Q: The target is a flavin reductase from an unclassified Micromonospora, possibly just one domain of it: MEPHRPLKPLWVCAGCGDPWPCAVARLLLRARHETDRVRLYVLLTAVFAQAARDLYTLNPYDTPRPHALFARFVDWSDPRFR

The starting antibody Fv, numbered sequentially along each chain, is: VH: EVQLVESGGGLVQPGGSLRLSCAASGFTVDDYHMSWVRQAPGKGLEWVSVIWYDGSTYYADSVKGRFTISRHNSKNTLYLQMNSLRAEDTAVYYCARNEAGINVWGQGTTVTVSS VL: DIVMTQSPSFLSASVGDRVTITCRASQGIKNYLAWYQQKPGKAPKLLIYAASYLHSGVPSRFSGSGSGTEFTLTISSLQPEDFATYYCQQDYSPTAKTFGQGTKLEIK

Computed backbone of the complex, before any changes:
Amino acid sequence: MEPHRPLKPLWVCAGCGDPWPCAVARLLLRARHETDRVRLYVLLTAVFAQAARDLYTLNPYDTPRPHALFARFVDWSDPRFR
Amino acid sequence: EVQLVESGGGLVQPGGSLRLSCAASGFTVDDYHMSWVRQAPGKGLEWVSVIWYDGSTYYADSVKGRFTISRHNSKNTLYLQMNSLRAEDTAVYYCARNEAGINVWGQGTTVTVSS
Amino acid sequence: DIVMTQSPSFLSASVGDRVTITCRASQGIKNYLAWYQQKPGKAPKLLIYAASYLHSGVPSRFSGSGSGTEFTLTISSLQPEDFATYYCQQDYSPTAKTFGQGTKLEIK
């Protein structure tokens, strides 16, 4: 997924500049994990932990509510919704 | 798309009151710290007020006691109640979403305080 | 409140020039500084945050540096569309996010 990879520590998409994961990145990740959506969900929780650390370091007081960050990185991949 | 749209500006006499509104779309206002920033004609940017996502509010000294920032979460709207208006409050008022810097601005609404 | 002072207040330069704008803080603010561009009649646009990170979509001719109390915005090769007013803003205070007074950049 080189074109739509996250640029750390900003977590913006290298290809389109939108917050990562962008719409294209989400589609590619779901397709790549078509047969193991639980693995994708678990992977994204680890990614969320790294992203939260980076974003709070860059922005200690105005980083969005933690639930909003979790929704951005993880909730869209919920394995209950194919 | 993420968007902020201000409204409620106008002409008001000194000592009067005015309420500005800022309708947000593409995100939930109570997930972010939200600000008002103003700019007097021909002058620079001046931070006015912030509301934190936990509801805490803070004000610039120049407006403290006269202005109140608030939000209505079900309407996804930020407000600025301006009382005891003075000529020096004449400005374009921008609604702003705080993150790493202010990455989302509205187009502004103009307040003119004149007798 | 943390006072932000920009220099110069006005700058005139030709297309292709390297331009540097300085911002000083009245106390240490680590790297918590943002730069904005504003054209007449428009809302400001974020250029740089955390002193040196380009915001999405900002041309690579813009760069920022500095930490503590002194910061610079550099335009490596000035373009006609860079005619604007530039503001720094400290993002260190949990509440009052004060701005510099601005630098107006005019193209010769």

A: Every structure and binding outcome discussed here is computed, and none is measured.

Q: How does heavy Y53W with light A50P look for binding?

A: Poor; predicted binding deteriorates sharply. Heavy Tyr53 lies against target Pro64 and Arg65 and hydrogen-bonds to Arg65 through its backbone, while light Ala50 only grazes target Leu58. The variant cannot be placed reliably. Tryptophan may crowd the site, or proline may distort CDR-L2, but the pair cannot be separated.

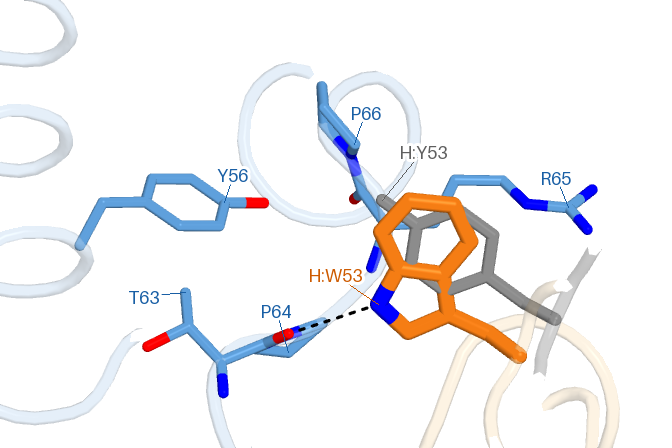
Heavy Y53W near target Pro64 and Arg65, with the old side chain gray, the new one orange and target residues blue. Throughout, dashed lines are the polar contacts of just the one model drawn; only those that persist from model to model count as bonds in the text.

Q: Is the light Y32A variant expected to keep, gain or lose binding?

A: It is likely to lose a great deal. Light Tyr32 hydrogen-bonds to the backbone of target Thr57 and rests against Leu58 and Pro60. Alanine has neither the ring nor the hydroxyl, which plausibly explains why no dependable complex emerges.

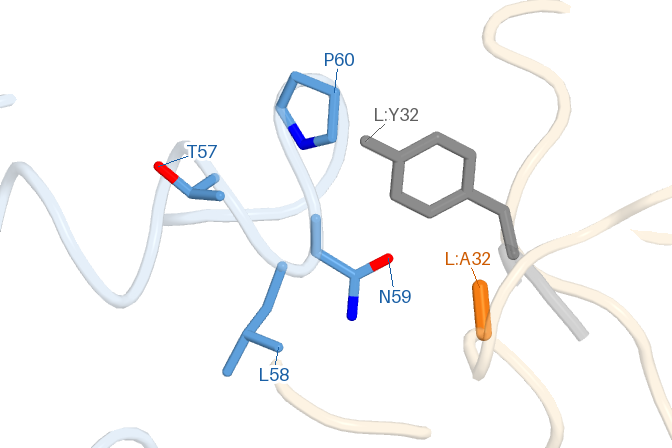
Light Y32A beside target Thr57, Leu58, Asn59 and Pro60.

Q: What's the binding verdict on heavy Y53N with light L54V?

A: Unfavorable: much weaker predicted binding, with no trustworthy placement. Asparagine cannot offer the broad face that heavy Tyr53 presents to target Pro64 and Arg65. Light Leu54 merely brushes target Leu10, so the lost ring is the likelier cause, though that is unproven.

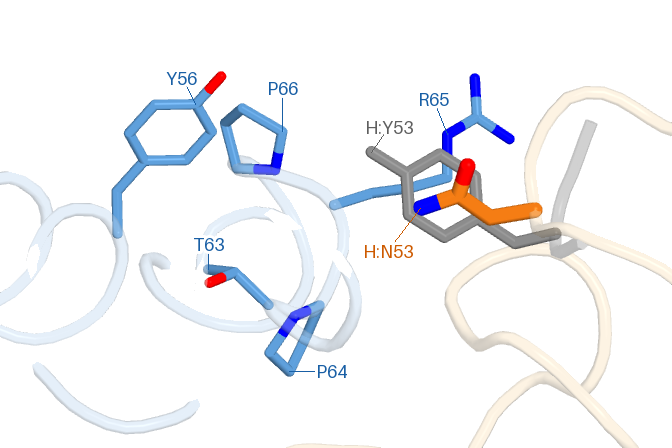
Heavy Y53N near target Pro64 and Arg65.

Q: Does heavy N98L/E99Q compromise recognition of the target?

A: Yes, predicted recognition is badly compromised. In CDR-H3, Asn98 sits against target Asp62, while Glu99 touches target Pro64 and makes a backbone hydrogen bond to Asn59. The variant's position is unresolved. Leucine beside a carboxylate could be costly, as could removing the charge at heavy 99.

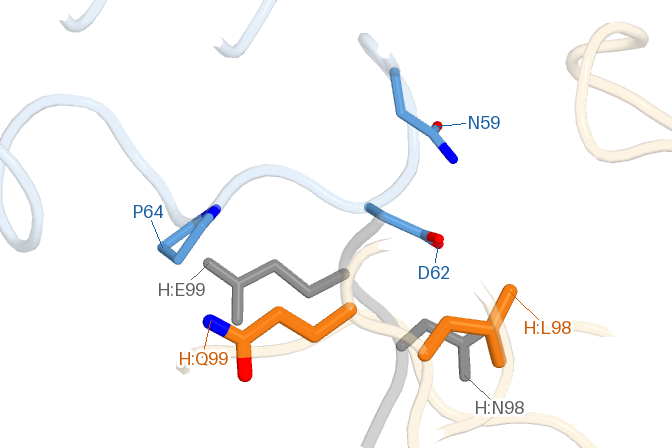
Heavy N98L/E99Q near target Asn59, Asp62 and Pro64.

Q: Characterize the effect of heavy D30W/D31I on binding.

A: Unfavorable: predicted binding suffers greatly. Both aspartates hydrogen-bond to target Arg65 through their backbones, and Asp31 also forms a salt bridge with it and touches Ala68. No credible arrangement is found for the variant. Hydrophobic replacements would leave that arginine without its acidic partner.

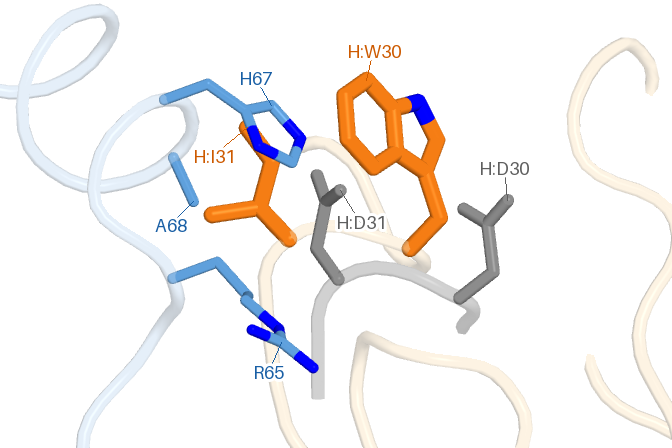
Heavy D30W/D31I near target Arg65, His67 and Ala68.

Q: How is the thermodynamic favorability of binding affected by light Y32L?

A: It is predicted to fall steeply, again without a reliable complex. Leucine retains hydrophobic bulk but lacks tyrosine's flat ring for target Leu58 and Pro60 and its hydroxyl for Thr57. Hydrophobicity alone appears insufficient, and the starting design remains the incumbent.

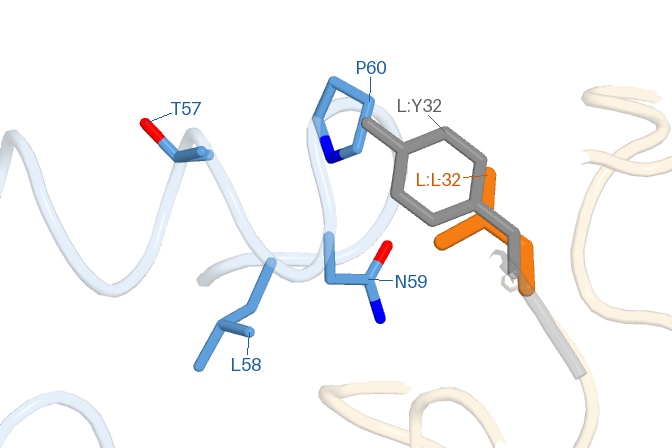
Light Y32L beside target Thr57, Leu58, Asn59 and Pro60.

Q: How does light S56G/D91S look for binding?

A: Promising: predicted binding improves, and this becomes the incumbent. Light Asp91 sat close to target Asp62, like charge against like. Serine removes that repulsion and hydrogen-bonds to target Asn59 through both backbone and side chain. Light Gly56 gives up serine's hydrogen bond to the target Gly17 backbone and only skims Val12 and Gly17.

The heavy chain adjusts too. His33 and Trp52 settle against target Tyr61, and Glu99 trades its bond to Asn59 for a salt bridge with target Arg72, while His33 and Asn98 let go of Asp62. Charge relief is an attractive explanation, but either substitution could contribute.

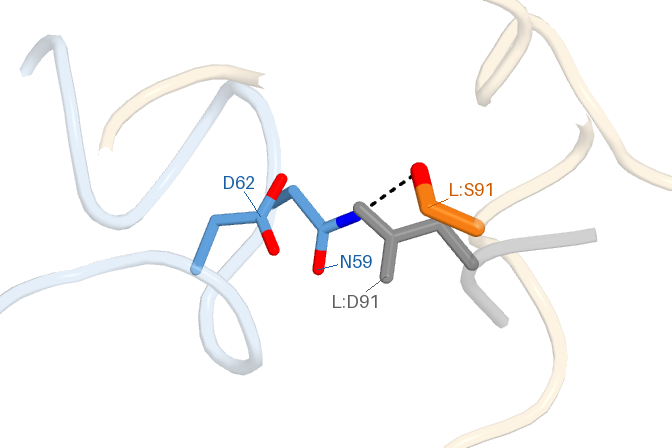
Light D91S near target Asn59 and Asp62.

Q: Should heavy D31E with light Y32E keep, gain or lose binding?

A: It is likely to lose heavily against the new incumbent, and its placement is uncertain. Heavy Glu31 preserves the charge facing target Arg65 but lengthens its reach. Light Glu32 replaces a ring, now resting on target Asn59, with an acid. Earlier losses at light 32 make that substitution suspect without clearing the other.

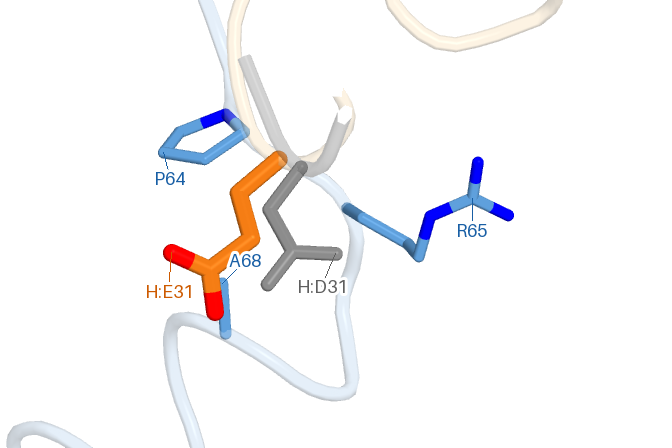
Heavy D31E near target Pro64, Arg65 and Ala68, with the variant laid onto the earlier design's pose.

Q: What's the verdict on light Y32H/Y53L?

A: Unfavorable: far weaker computed binding. Light Tyr32 contacts target Asn59, and light Tyr53 covers a hydrophobic patch of target Pro9, Leu10 and Leu58. The variant finds no convincing fit. Histidine and leucine are both smaller, so either may leave its surface poorly covered.

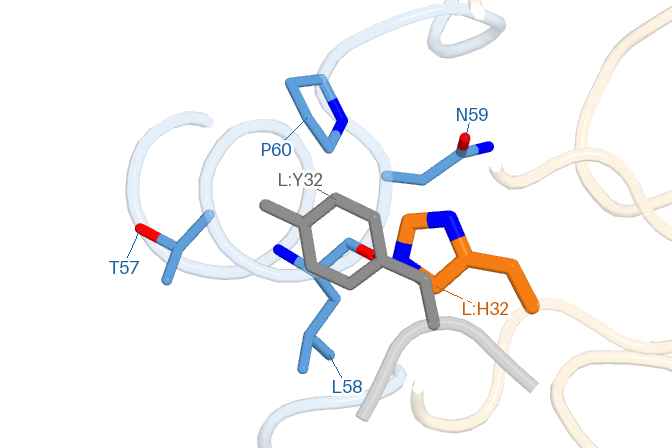
Light Y32H beside target Thr57, Leu58, Asn59 and Pro60.

Q: Does light L54M compromise recognition?

A: No, predicted recognition is essentially unaffected, and the incumbent stays. Leucine lightly touches target Leu10 and Val12, and methionine just reaches Leu10. A similar hydrophobic side chain at the rim seems to matter little.

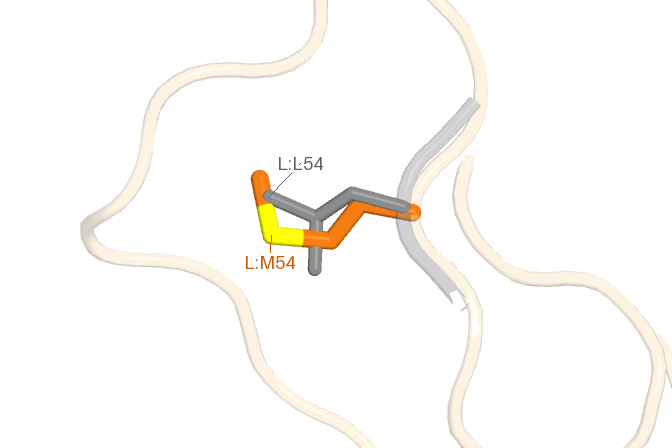
Light L54M, with no target residue close enough to be drawn.

Q: Characterize the effect of heavy H33N with light G56S.

A: Unfavorable: modelled binding suffers severely. Heavy Asn33 keeps histidine's hydrogen bond to the target Tyr61 backbone and adds one to Asp62, but no longer lies against Tyr61. Light Ser56 hydrogen-bonds to target Asp18. Elsewhere, heavy Asp30 loses its bond to target Arg65 and heavy Tyr53 leaves Pro64. The new bonds apparently fail to offset these losses, and the blame cannot be divided.

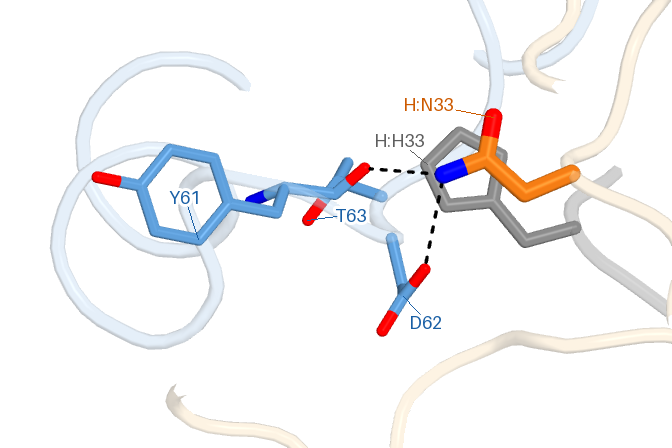
Heavy H33N near target Tyr61, Asp62 and Thr63.

Q: How does heavy E99D affect the favorability of binding?

A: It is predicted to go up, and this round gives a new incumbent. The shorter aspartate still touches target Pro64 but gives up the salt bridge to Arg72. In exchange, heavy Ala100 forms a backbone-to-backbone hydrogen bond with target Asp62, and light Tyr49 closes against the same residue. The shorter side chain may let CDR-H3 seat more snugly.

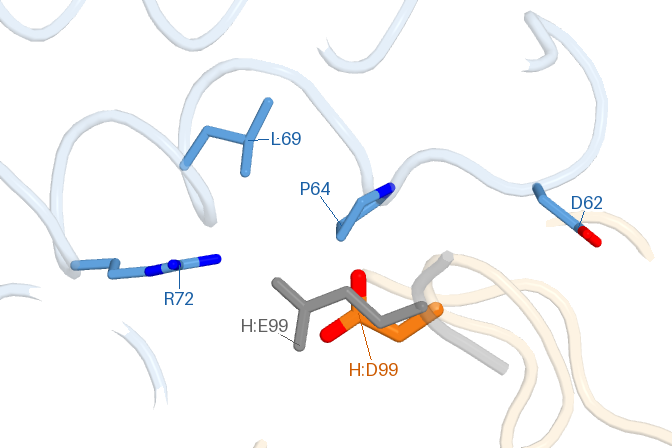
Heavy E99D near target Asp62, Pro64, Leu69 and Arg72.

Q: How does light G56S look on its own?

A: Poor; predicted binding deteriorates markedly. Serine regains its hydrogen bond to the target Gly17 backbone, and heavy Tyr53 gains one to target Tyr56. However, light Tyr49 loses its hold on target Asp62, and light Ser91 loses its backbone bond to Asn59. Engaging the rim may pull the light chain away from the central loop. This isolates a preference for glycine, at least in this background.

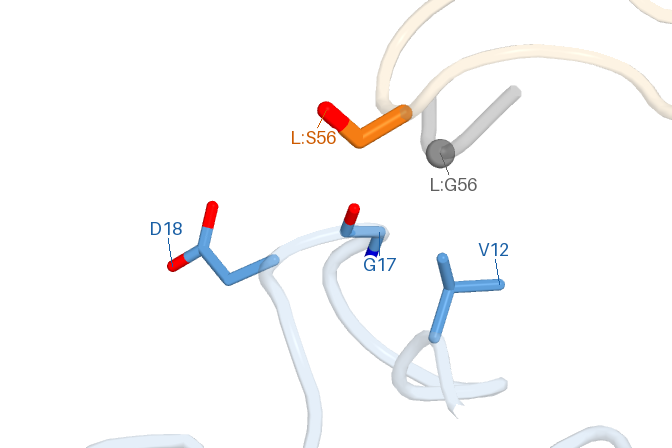
Light G56S near target Val12, Gly17 and Asp18.

Q: Would light Y32R/Y53K be expected to keep, gain or lose binding?

A: It is likely to lose much of it, with no believable complex. The tyrosines rest on target Asn59 and on Pro9, Leu10 and Leu58, respectively. Flexible cations seem poor substitutes for rings on these uncharged surfaces.

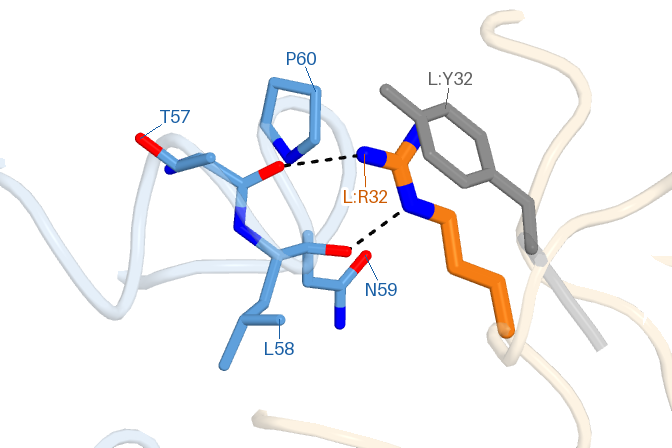
Light Y32R beside target Thr57, Leu58, Asn59 and Pro60.

Q: What's the binding verdict on heavy D31K/Y53D?

A: Unfavorable: much weaker predicted binding, in a shifted pose. Heavy Lys31 loses aspartate's salt bridge and backbone bond to target Arg65 and its hydrogen bond to His67, touching only Ala68 and Ala71. Heavy Asp53 makes its own salt bridge to Arg65 and still touches Pro64, but heavy Asp30 and His33 lose their bonds to target Arg65 and Tyr61. Relocating the acid apparently cannot preserve the surrounding network.

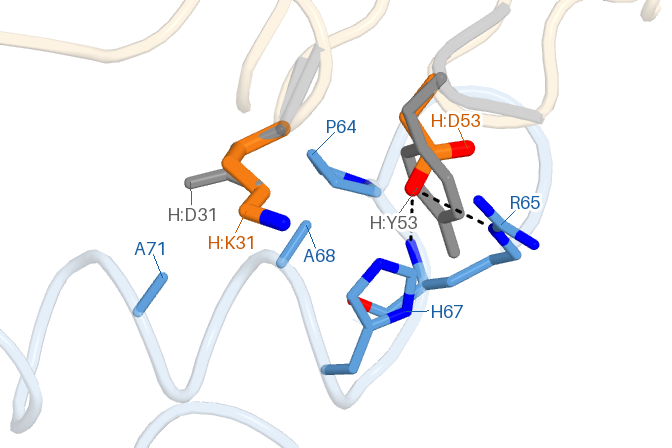
Heavy D31K/Y53D near target Pro64, Arg65, His67, Ala68 and Ala71, with the old binder laid onto the new pose.

Q: Does light Y92A/K97R compromise recognition?

A: No, predicted recognition improves, and the variant becomes the incumbent. Both old residues only skim target Tyr61, as does the new Ala92. Light Arg97, however, hydrogen-bonds to the Tyr61 backbone and forms a salt bridge with target Asp62, a pairing lysine made in the starting design but had since lost. Light Tyr32 also gains contact with target Tyr61, and light Ala50 with Leu58. Arginine's branched tip plausibly drives the gain, though the smaller alanine may help.

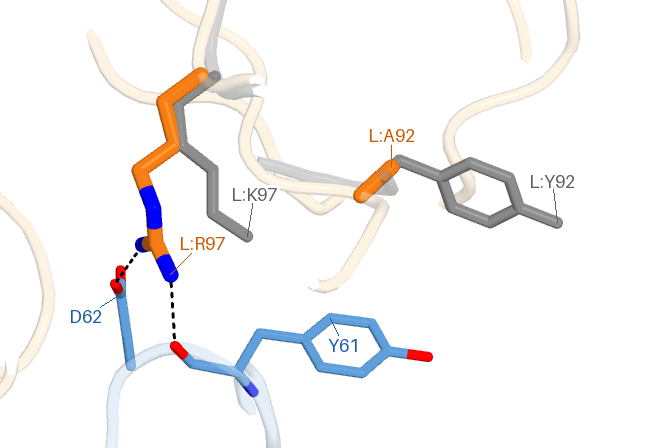
Light Y92A/K97R near target Tyr61 and Asp62.

Q: Which design comes out best overall?

A: The one carrying heavy E99D and light S56G/D91S/Y92A/K97R. It is predicted to bind far better than the start, with moderate confidence in the modelled interface: VH: EVQLVESGGGLVQPGGSLRLSCAASGFTVDDYHMSWVRQAPGKGLEWVSVIWYDGSTYYADSVKGRFTISRHNSKNTLYLQMNSLRAEDTAVYYCARNDAGINVWGQGTTVTVSS VL: DIVMTQSPSFLSASVGDRVTITCRASQGIKNYLAWYQQKPGKAPKLLIYAASYLHGGVPSRFSGSGSGTEFTLTISSLQPEDFATYYCQQSASPTARTFGQGTKLEIK

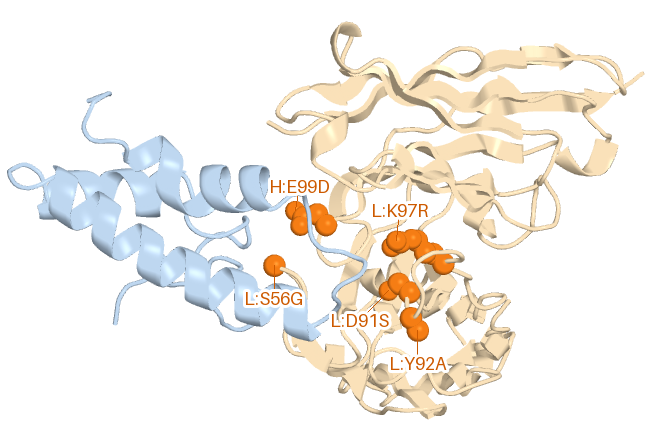
The whole final complex, with the target pale blue, the binder pale orange and side chains that differ from the start as orange spheres.

Q: What does this target want from a binder?

A: The predictions favor a close grip on the target stretch from Leu58 to Ala68. Around target Asp62, they favor arginine at light 97, neutral serine at light 91 bonding to neighboring Asn59, and a short acid at heavy 99, with the backbone of heavy Ala100 and Gly101 supplying hydrogen bonds. Target Arg65 is best served by heavy Asp31, supported by heavy Asp30 and Tyr53.

Rings cover much of the rest: light Tyr32 on target Asn59 through Tyr61, light Tyr49 and Tyr53 around Leu58, heavy Trp52 on Tyr61, and heavy Tyr32 and Tyr53 on Pro64. At the rim, glycine is preferred at light 56, while light 54 tolerates methionine.

The predictions argue against replacing light Tyr32, where even single substitutions fare badly. On the weaker evidence of paired substitutions, they also discourage replacing either Tyr53, disturbing heavy Asp31 or His33, and placing an acid at light 91. An added hydrogen bond or salt bridge appears to be a poor trade when it loosens the hold on the central loop.